# A helical minibinder against an AraC family regulator

The starting design was a 69-residue minibinder that laid its first helix across an AraC family transcriptional regulator from Pseudomonadota.

Target sequence: MENQLVELRHLAPNARNRLTETGIPRVAMVKGAIPEHELAAVYDPMINLVLTGSKAMTIGERTMRYDPASYFVMSLGLPAVGEVCPNSVGNPYLAVSLTIDPQMVGMMLADLGHVAPPPCSSGFSVASVTPELLDAWLRMLRLIDNPTDIAALAPSYEREILYRVLQGPHGSNAA

Starting binder: MRYFALLAILYRFFERGGDSARILRAALRIIEPWSEEQQRRLTRRINEALGRDITLEEFLEALRTGKPV

In silico complex, binder last:
């Protein structure tokens, strides 16, 4: 997984201190110290993967921290405050996000057919990354430098990212 | 992680509508075997996120009809 993270960090060189468009639908990136007023927002349902550093999300009274070993899923449009930190050697925070397309996810859930109710019902979660999830993100981000391929390939890579999330283990959340 | 995907679908449906009948039927089939308490927790989460006061009966009827109000 570390080799995949190294390549992912290389593929996101144009990220800025704000949500940065990639040219790929629903895929954005951000790098560096985000201004405090931009860290407090109502977040759309999305998946956020940290590549460098860490992020803490506070929603209500709950704070969840995540780093490159994990990813964050926001399922509800909730007011939240994020804080970002560089890694231990001082490299700036870097992350990519995928805004959840409810049509694509809904059709996938219709095909999978089963969802167990959770013991608690928070609107967000953190889960461990897998090599298969990172590989799908690698193929997605390689489209940044191949923009003529985006229309044909991005939907397939998006579907795989979502599938790996849907099949992933339960994330941690406060009970 | 499927629960959080289900939440995202339902949040957008009650916020904006427009989901396909297939997606809404799938949501109903998924939650049907859940206990009433679990269905009420789901409804409460949607209510809290949207500032709404939807009853469980209204929640389920909205999924059946495709009308989120």
């Amino acid at each position: 997984m570390e080799n995949q993270l190294v390549e992912l960090r290389h593929l996101a060189p144009n990220a800025r201190n704000r949500l940065t468009e990639t040219g790929i639908p629903r895929v954005a990136m951000v790098k560096g110290a985000i201004p405090e007023h931009e860290l407090a927002a109502v977040y759309d349902p999305m998946i956020n993967l940290v590549l460098t550093g860490s992020k803490a999300m506070t929603i209500g009274e709950r704070t969840m921290r995540y780093d490159p070993a994990s990813y964050f899923v926001m399922s509800l449009g909730l007011p939240a405050v994020g804080e970002v930190c560089p890694n231990s050697v001082g490299n700036p925070y870097l992350a990519v996000s995928l805004t959840i397309d409810p049509q694509m996810v809904g059709m996938m859930l219709a095909d999978l057919g089963h969802v167990a109710p959770p013991p608690c019902s928070s609107g967000f979660s953190v889960a461990s990354v897998t090599p298969e999830l990172l590989d799908a993100w690698l193929r997605m981000l390689r489209l940044i430098d191949n923009p003529t391929d985006i229309a044909a390939l991005a939907p397939s890579y998006e579907r795989e990212i979502l599938y790996r999330v849907l099949q992933g283990p339960h994330g941690s959340n406060a009970a | 992680m499927r629960y959080f995907a289900l939440l995202a679908i339902l949040y957008r449906f009650f916020e904006r509508g427009g989901d396909s009948a297939r997606i809404l039927r799938a949501a109903l089939r998924i939650i049907e075997p859940w206990s009433e308490e679990q269905q009420r927790r789901l409804t409460r989460r949607i209510n809290e996120a949207l500032g709404r006061d939807i009853t469980l009966e209204e929640f389920l009827e909205a999924l059946r009809t495709g009308k989120p109000v």

Helix 1 ran between the target's S75–G77 loop and the target helix bearing V105 and L109. Helix 2 leaned on that same target helix, while the following loop and helix 3 met the target's proline-rich V115–S121 stretch. All structures and changes in binding described here were computed, and none was checked by experiment.

Each variant was built on the current lead, the best design up to that point. Swaps always name binder residues.

## Helix 1 and its flanks

When Y3F/I23Y was introduced, the predicted verdict for binding was impairment. Without its hydroxyl, binder residue 3 kept target P118 but lost S121. The tyrosine at position 23 traded target M107 for P102, and the neighbouring binder R22 lost its salt bridge to target D111. Either swap could have been responsible, and neither was kept.

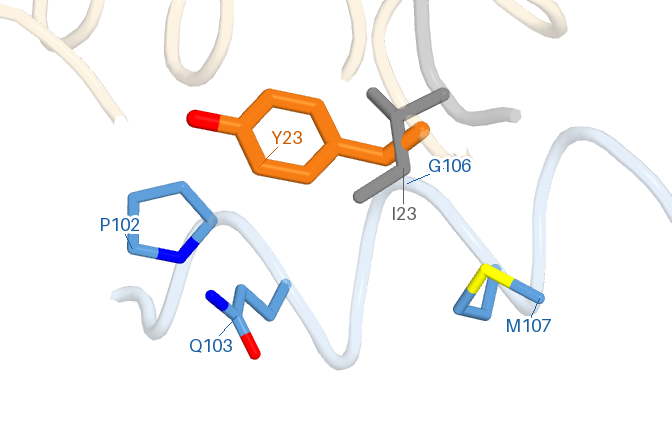
I23Y beside target P102, Q103, G106 and M107, with the old side chain gray, the new one orange and target residues blue. In every panel, a dashed line is a polar contact in that particular model; only those that persist from model to model count as bonds in the text.

Consider Y11E, which tended to worsen modelled binding. The tyrosine had rested against target P45, L76 and G77. Glutamate still touched L76 and hydrogen-bonded to the G77 backbone, but that bond apparently could not replace a broad ring on a largely nonpolar patch.

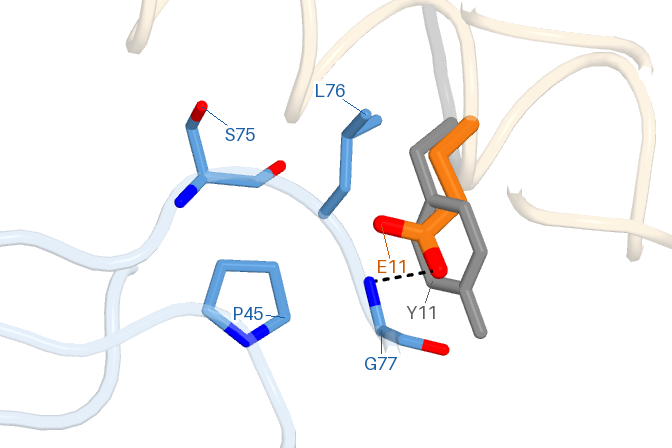
Y11E with target P45, S75, L76 and G77.

With the current lead as the baseline, L6D sharply lowered predicted affinity. The leucine had only grazed target L109, yet the aspartate variant could not be placed reliably on the target. A charge may have been costly in these nonpolar surroundings, or aspartate may have destabilized helix 1.

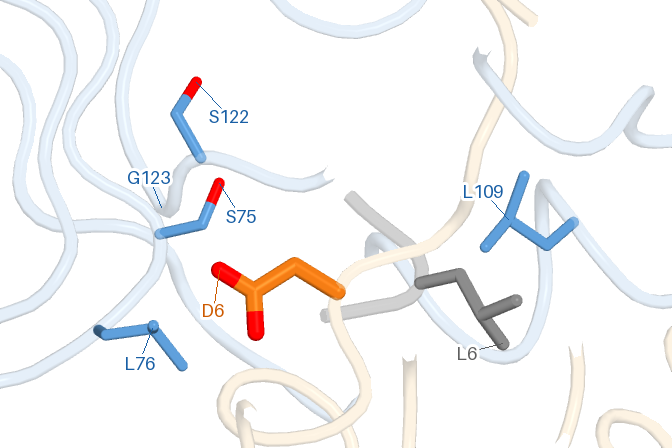
L6D laid onto the earlier design's pose, with target S75, L76, L109, S122 and G123.

Computed binding after R2H was about the same. Histidine kept target L112 and V115 but gave up arginine's packing with L109 and L166 and its hydrogen bonds to Q167 and the H114 backbone. New contacts from binder L6 and I30 to target L109 may have compensated. The lead retained arginine.

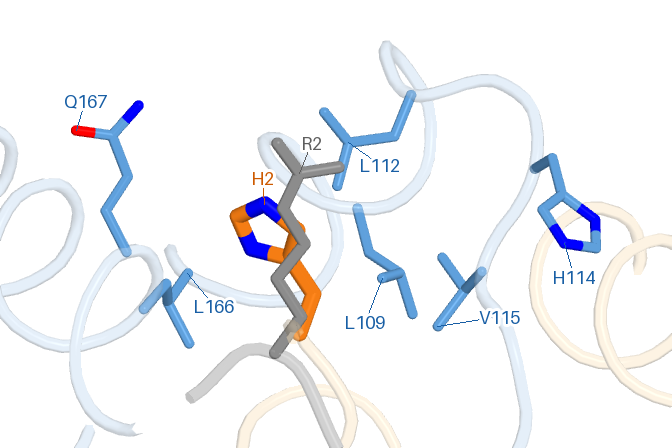
R2H among target L109, L112, H114, V115, L166 and Q167.

With R41N in place, predicted binding stayed level. This helix 3 arginine had merely brushed target P118, P119 and S121, and asparagine made no lasting contact. There was probably little to lose here, and the swap was not adopted.

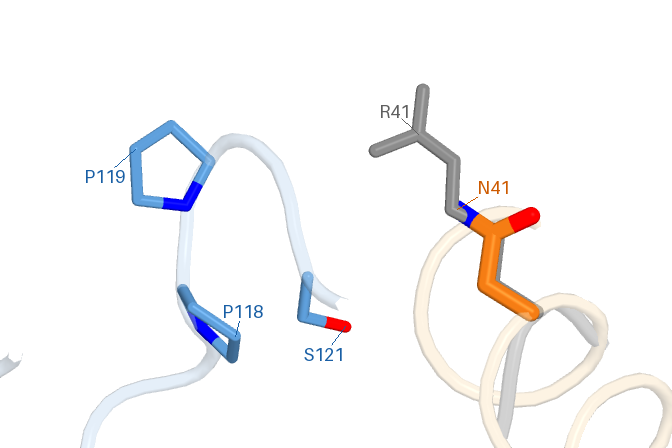
R41N near target P118, P119 and S121.

The modelled complex bearing I9E was likely far looser than with the current lead. Isoleucine had covered V105, G106 and L109 on the target helix, and glutamate left no dependable binding arrangement. Burying a carboxylate there would presumably strip away its water without supplying a charged partner.

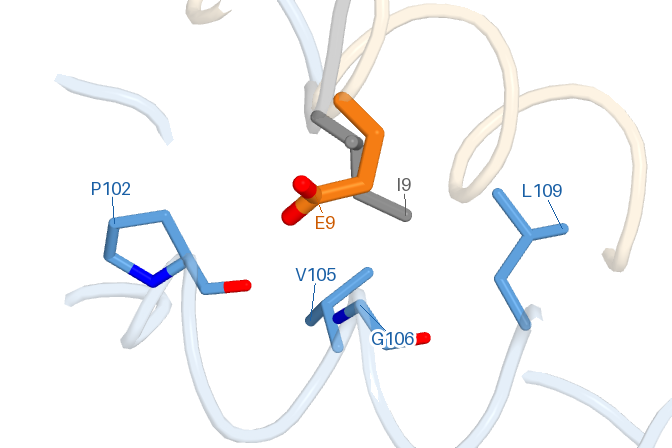
I9E facing target P102, V105, G106 and L109.

## The N-terminus and helix 3

Once M1L was introduced, the computed verdict was impaired binding. Methionine had reached target Y71, V73, S125, A127 and V165, whereas leucine held only Y71 and V165. In this pose, the branched side chain seemed less able to follow the surface.

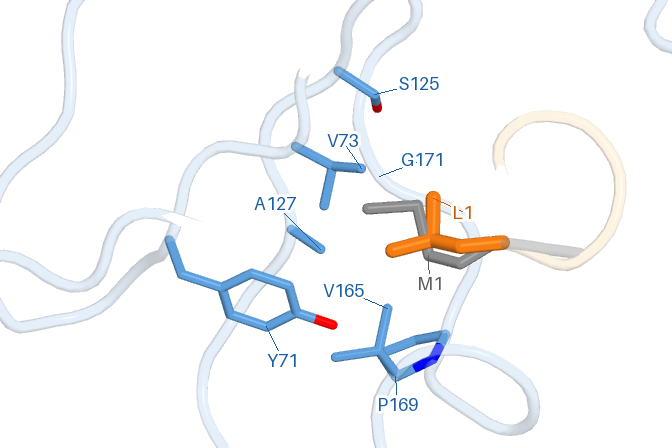
M1L with target Y71, V73, S125, A127 and V165.

Next came I46S, which tended to weaken predicted binding. Isoleucine had made only glancing contact with target L76, serine made no steady contact, and binder R45 lost a hydrogen bond to target S121. These small changes explained little, though the isoleucine may have supported the binder's own fold.

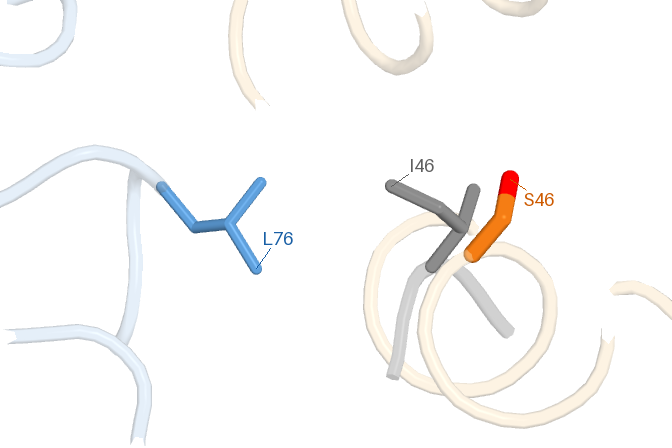
I46S near target L76.

## Along the target's P102–A110 helix

Against the current lead, still the starting design, A8V raised predicted affinity. Alanine had touched target S75 and I100, and valine added P45, P102 and V105, suggesting that it filled spare nonpolar space. The binder's N-terminus also shifted: M1 left target V73, S125 and A127 and formed a backbone hydrogen bond with target L166. A8V was carried forward.

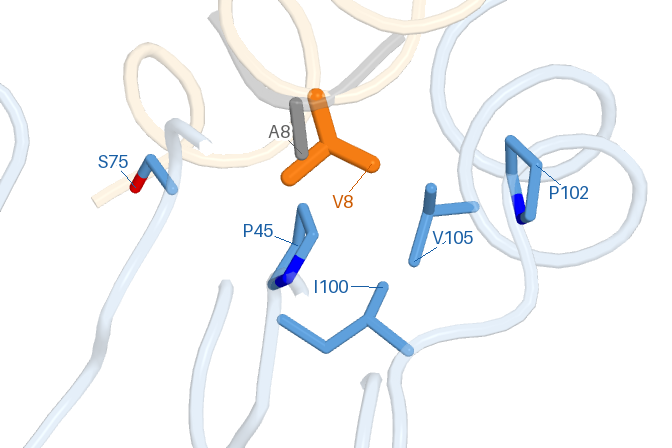
A8V among target P45, S75, I100, P102 and V105.

Expected binding after A26W was far weaker. The alanine on helix 2 had sat directly against target A110, and with tryptophan no trustworthy placement emerged. The helices probably approached too closely there to admit an indole ring.

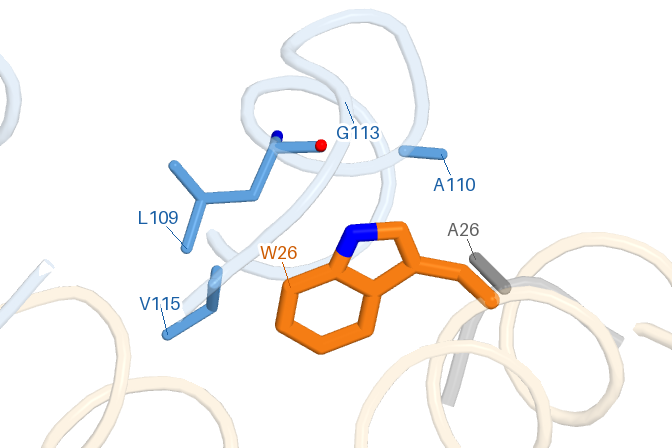
A26W beside target L109, A110, G113 and V115.

## The target's S121 loop

With R45Q in place, modelled binding rose. Arginine had leaned on target S121 and hydrogen-bonded to its backbone, while glutamine bonded to the serine side chain. A shorter, neutral amide may have suited this small polar partner, although the contacts alone did not settle why. R45Q joined A8V in the current lead.

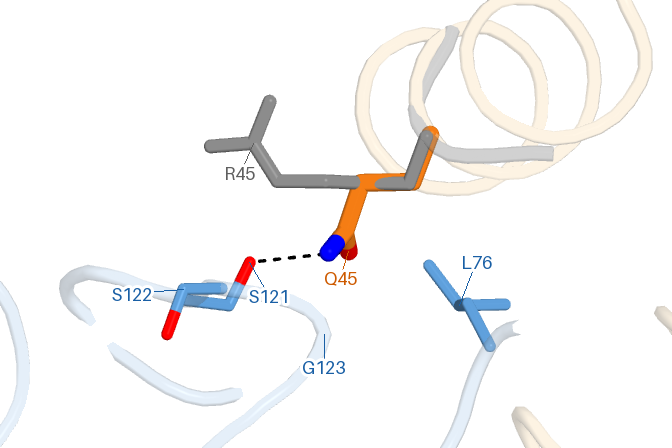
R45Q with target L76, S121, S122 and G123.

## The start of helix 1 and its surroundings

The complex formed with the M1Y binder was predicted to be looser than with the current lead. Methionine now lay against target H170 and bonded through its backbone to target L166. Tyrosine only skimmed that region and lost the bond, while binder R2 lost its hold on target L166 and Q167. The bulky ring may have kept the terminus from seating.

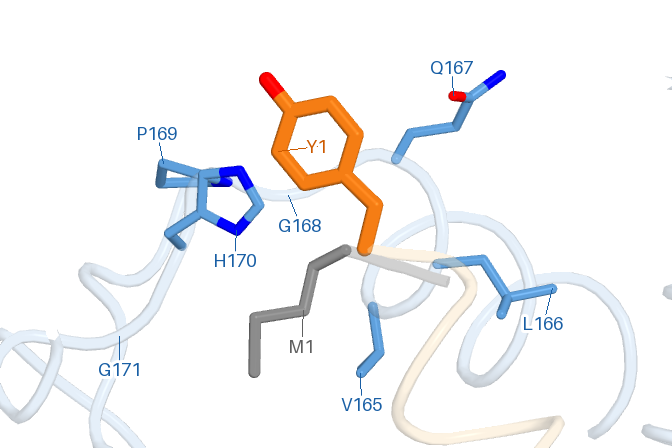
M1Y alongside target V165 through G171.

When F4H/R22Q was introduced, the prediction was for impaired binding. Binder F4 had nestled among target V73, I100, V165 and L166. Histidine kept only V73 of these, meeting target F124 and hydrogen-bonding to S75 and S125 instead. Glutamine at binder position 22 lost the salt bridge to target D111 and the packing with M107 and A110. The cost could have come from either swap or both.

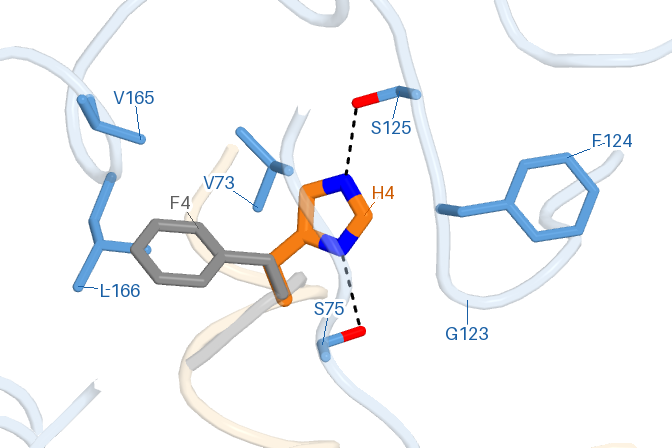
F4H with target V73, S75, F124, S125, V165 and L166.

Consider M1S/I9V, which tended to improve computed binding. Serine kept the contact with target H170 and extended the backbone hydrogen bonding from L166 to V165 and G168, although binder R2 lost its bond to target Q167. Valine at position 9 touched target V105, where isoleucine in the current lead had touched G106. A small first residue may have let the backbones approach, but neither swap was tested alone. Both were carried forward.

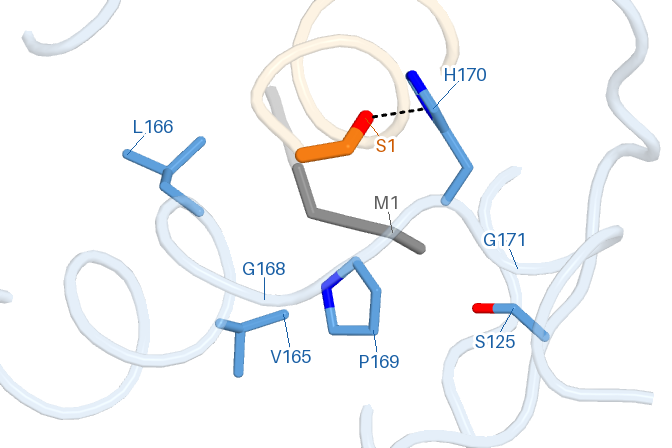
M1S near target V165, L166, G168 and H170.

Relative to the current lead, Y3T lowered predicted affinity. Tyrosine had spanned target V115, P118 and S121, while threonine scarcely reached P117 and P118. Binder I30 also lost its packing against target V115, and binder W34 its hydrogen bond to that residue's backbone. The ring may therefore have helped to seat this whole target loop.

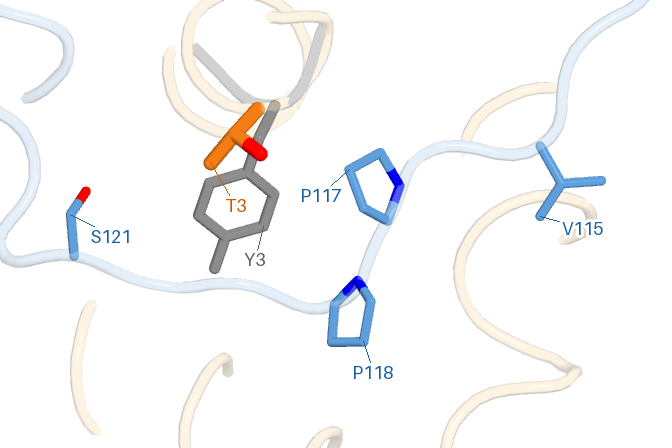
Y3T beside target V115, P117, P118 and S121.

## The target's D44–P45 edge

Modelled binding after R12H was about the same. Histidine kept target P102 but lost arginine's salt bridge to D44 and its contact with P45. The salt bridge thus appeared dispensable, though the lead kept arginine.

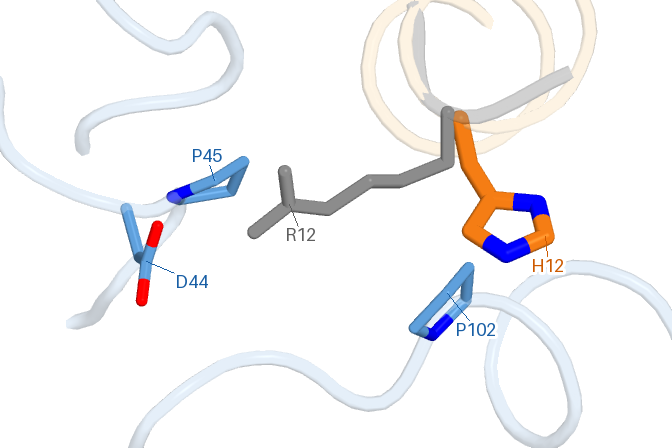
R12H with target D44, P45 and P102.

With R12F in place, predicted binding fell. Phenylalanine retained target P45 and P102 but lost the bridge to D44, and binder A5 came away from target V105 and L109. Since histidine had also lacked the bridge, a likelier cause was a wholly nonpolar ring near the aspartate, or the loosened packing along helix 1.

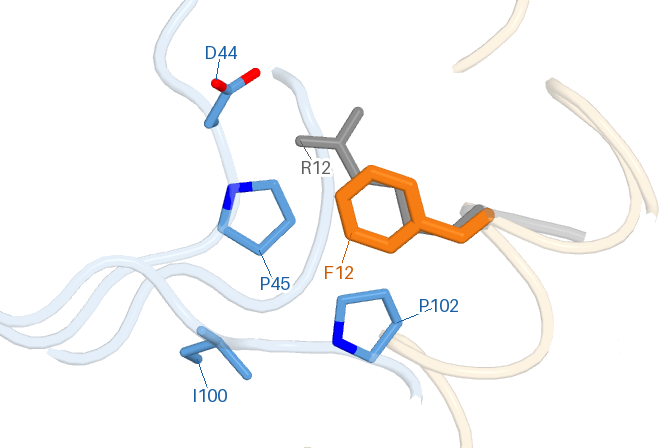
R12F with target D44, P45, I100 and P102.

## The whole interface

The best design carried M1S/A8V/I9V/R45Q and was predicted to bind far better than the start, with a confidently modelled interface.

Final binder: SRYFALLVVLYRFFERGGDSARILRAALRIIEPWSEEQQRRLTRQINEALGRDITLEEFLEALRTGKPV

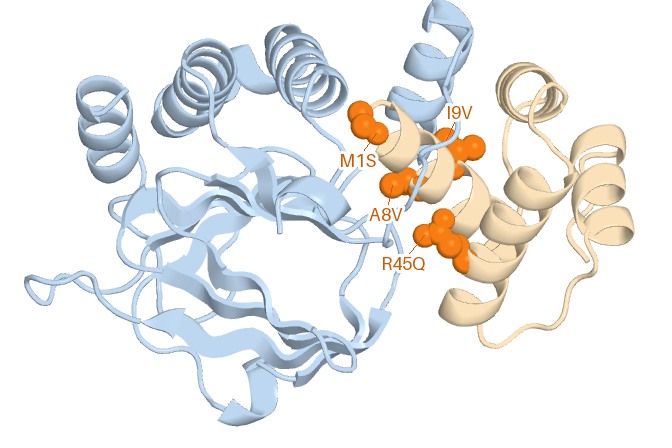
The final complex, with the target pale blue, the binder pale orange and side chains that differ from the start as orange spheres.

The predictions favored a binder anchored by a nonpolar face on helix 1, with valine at position 8 and aliphatic side chains at 6 and 9. Tyrosines at 3 and 11 suited the target's proline-bearing loops. Phenylalanine at 4, arginine at 22 and a small serine at 1 also belonged to the preferred designs, though the evidence for each came from paired swaps. Beyond helix 1, the models preferred a small residue at 26, glutamine at 45 and isoleucine at 46. Binder positions 2, 12 and 41 tolerated the polar replacements tried.

The changes to avoid most were acidic residues at binder positions 6 and 9 and bulk at 26. Predicted binding also suffered with leucine or tyrosine at 1, threonine at 3, glutamate at 11, phenylalanine at 12 and serine at 46.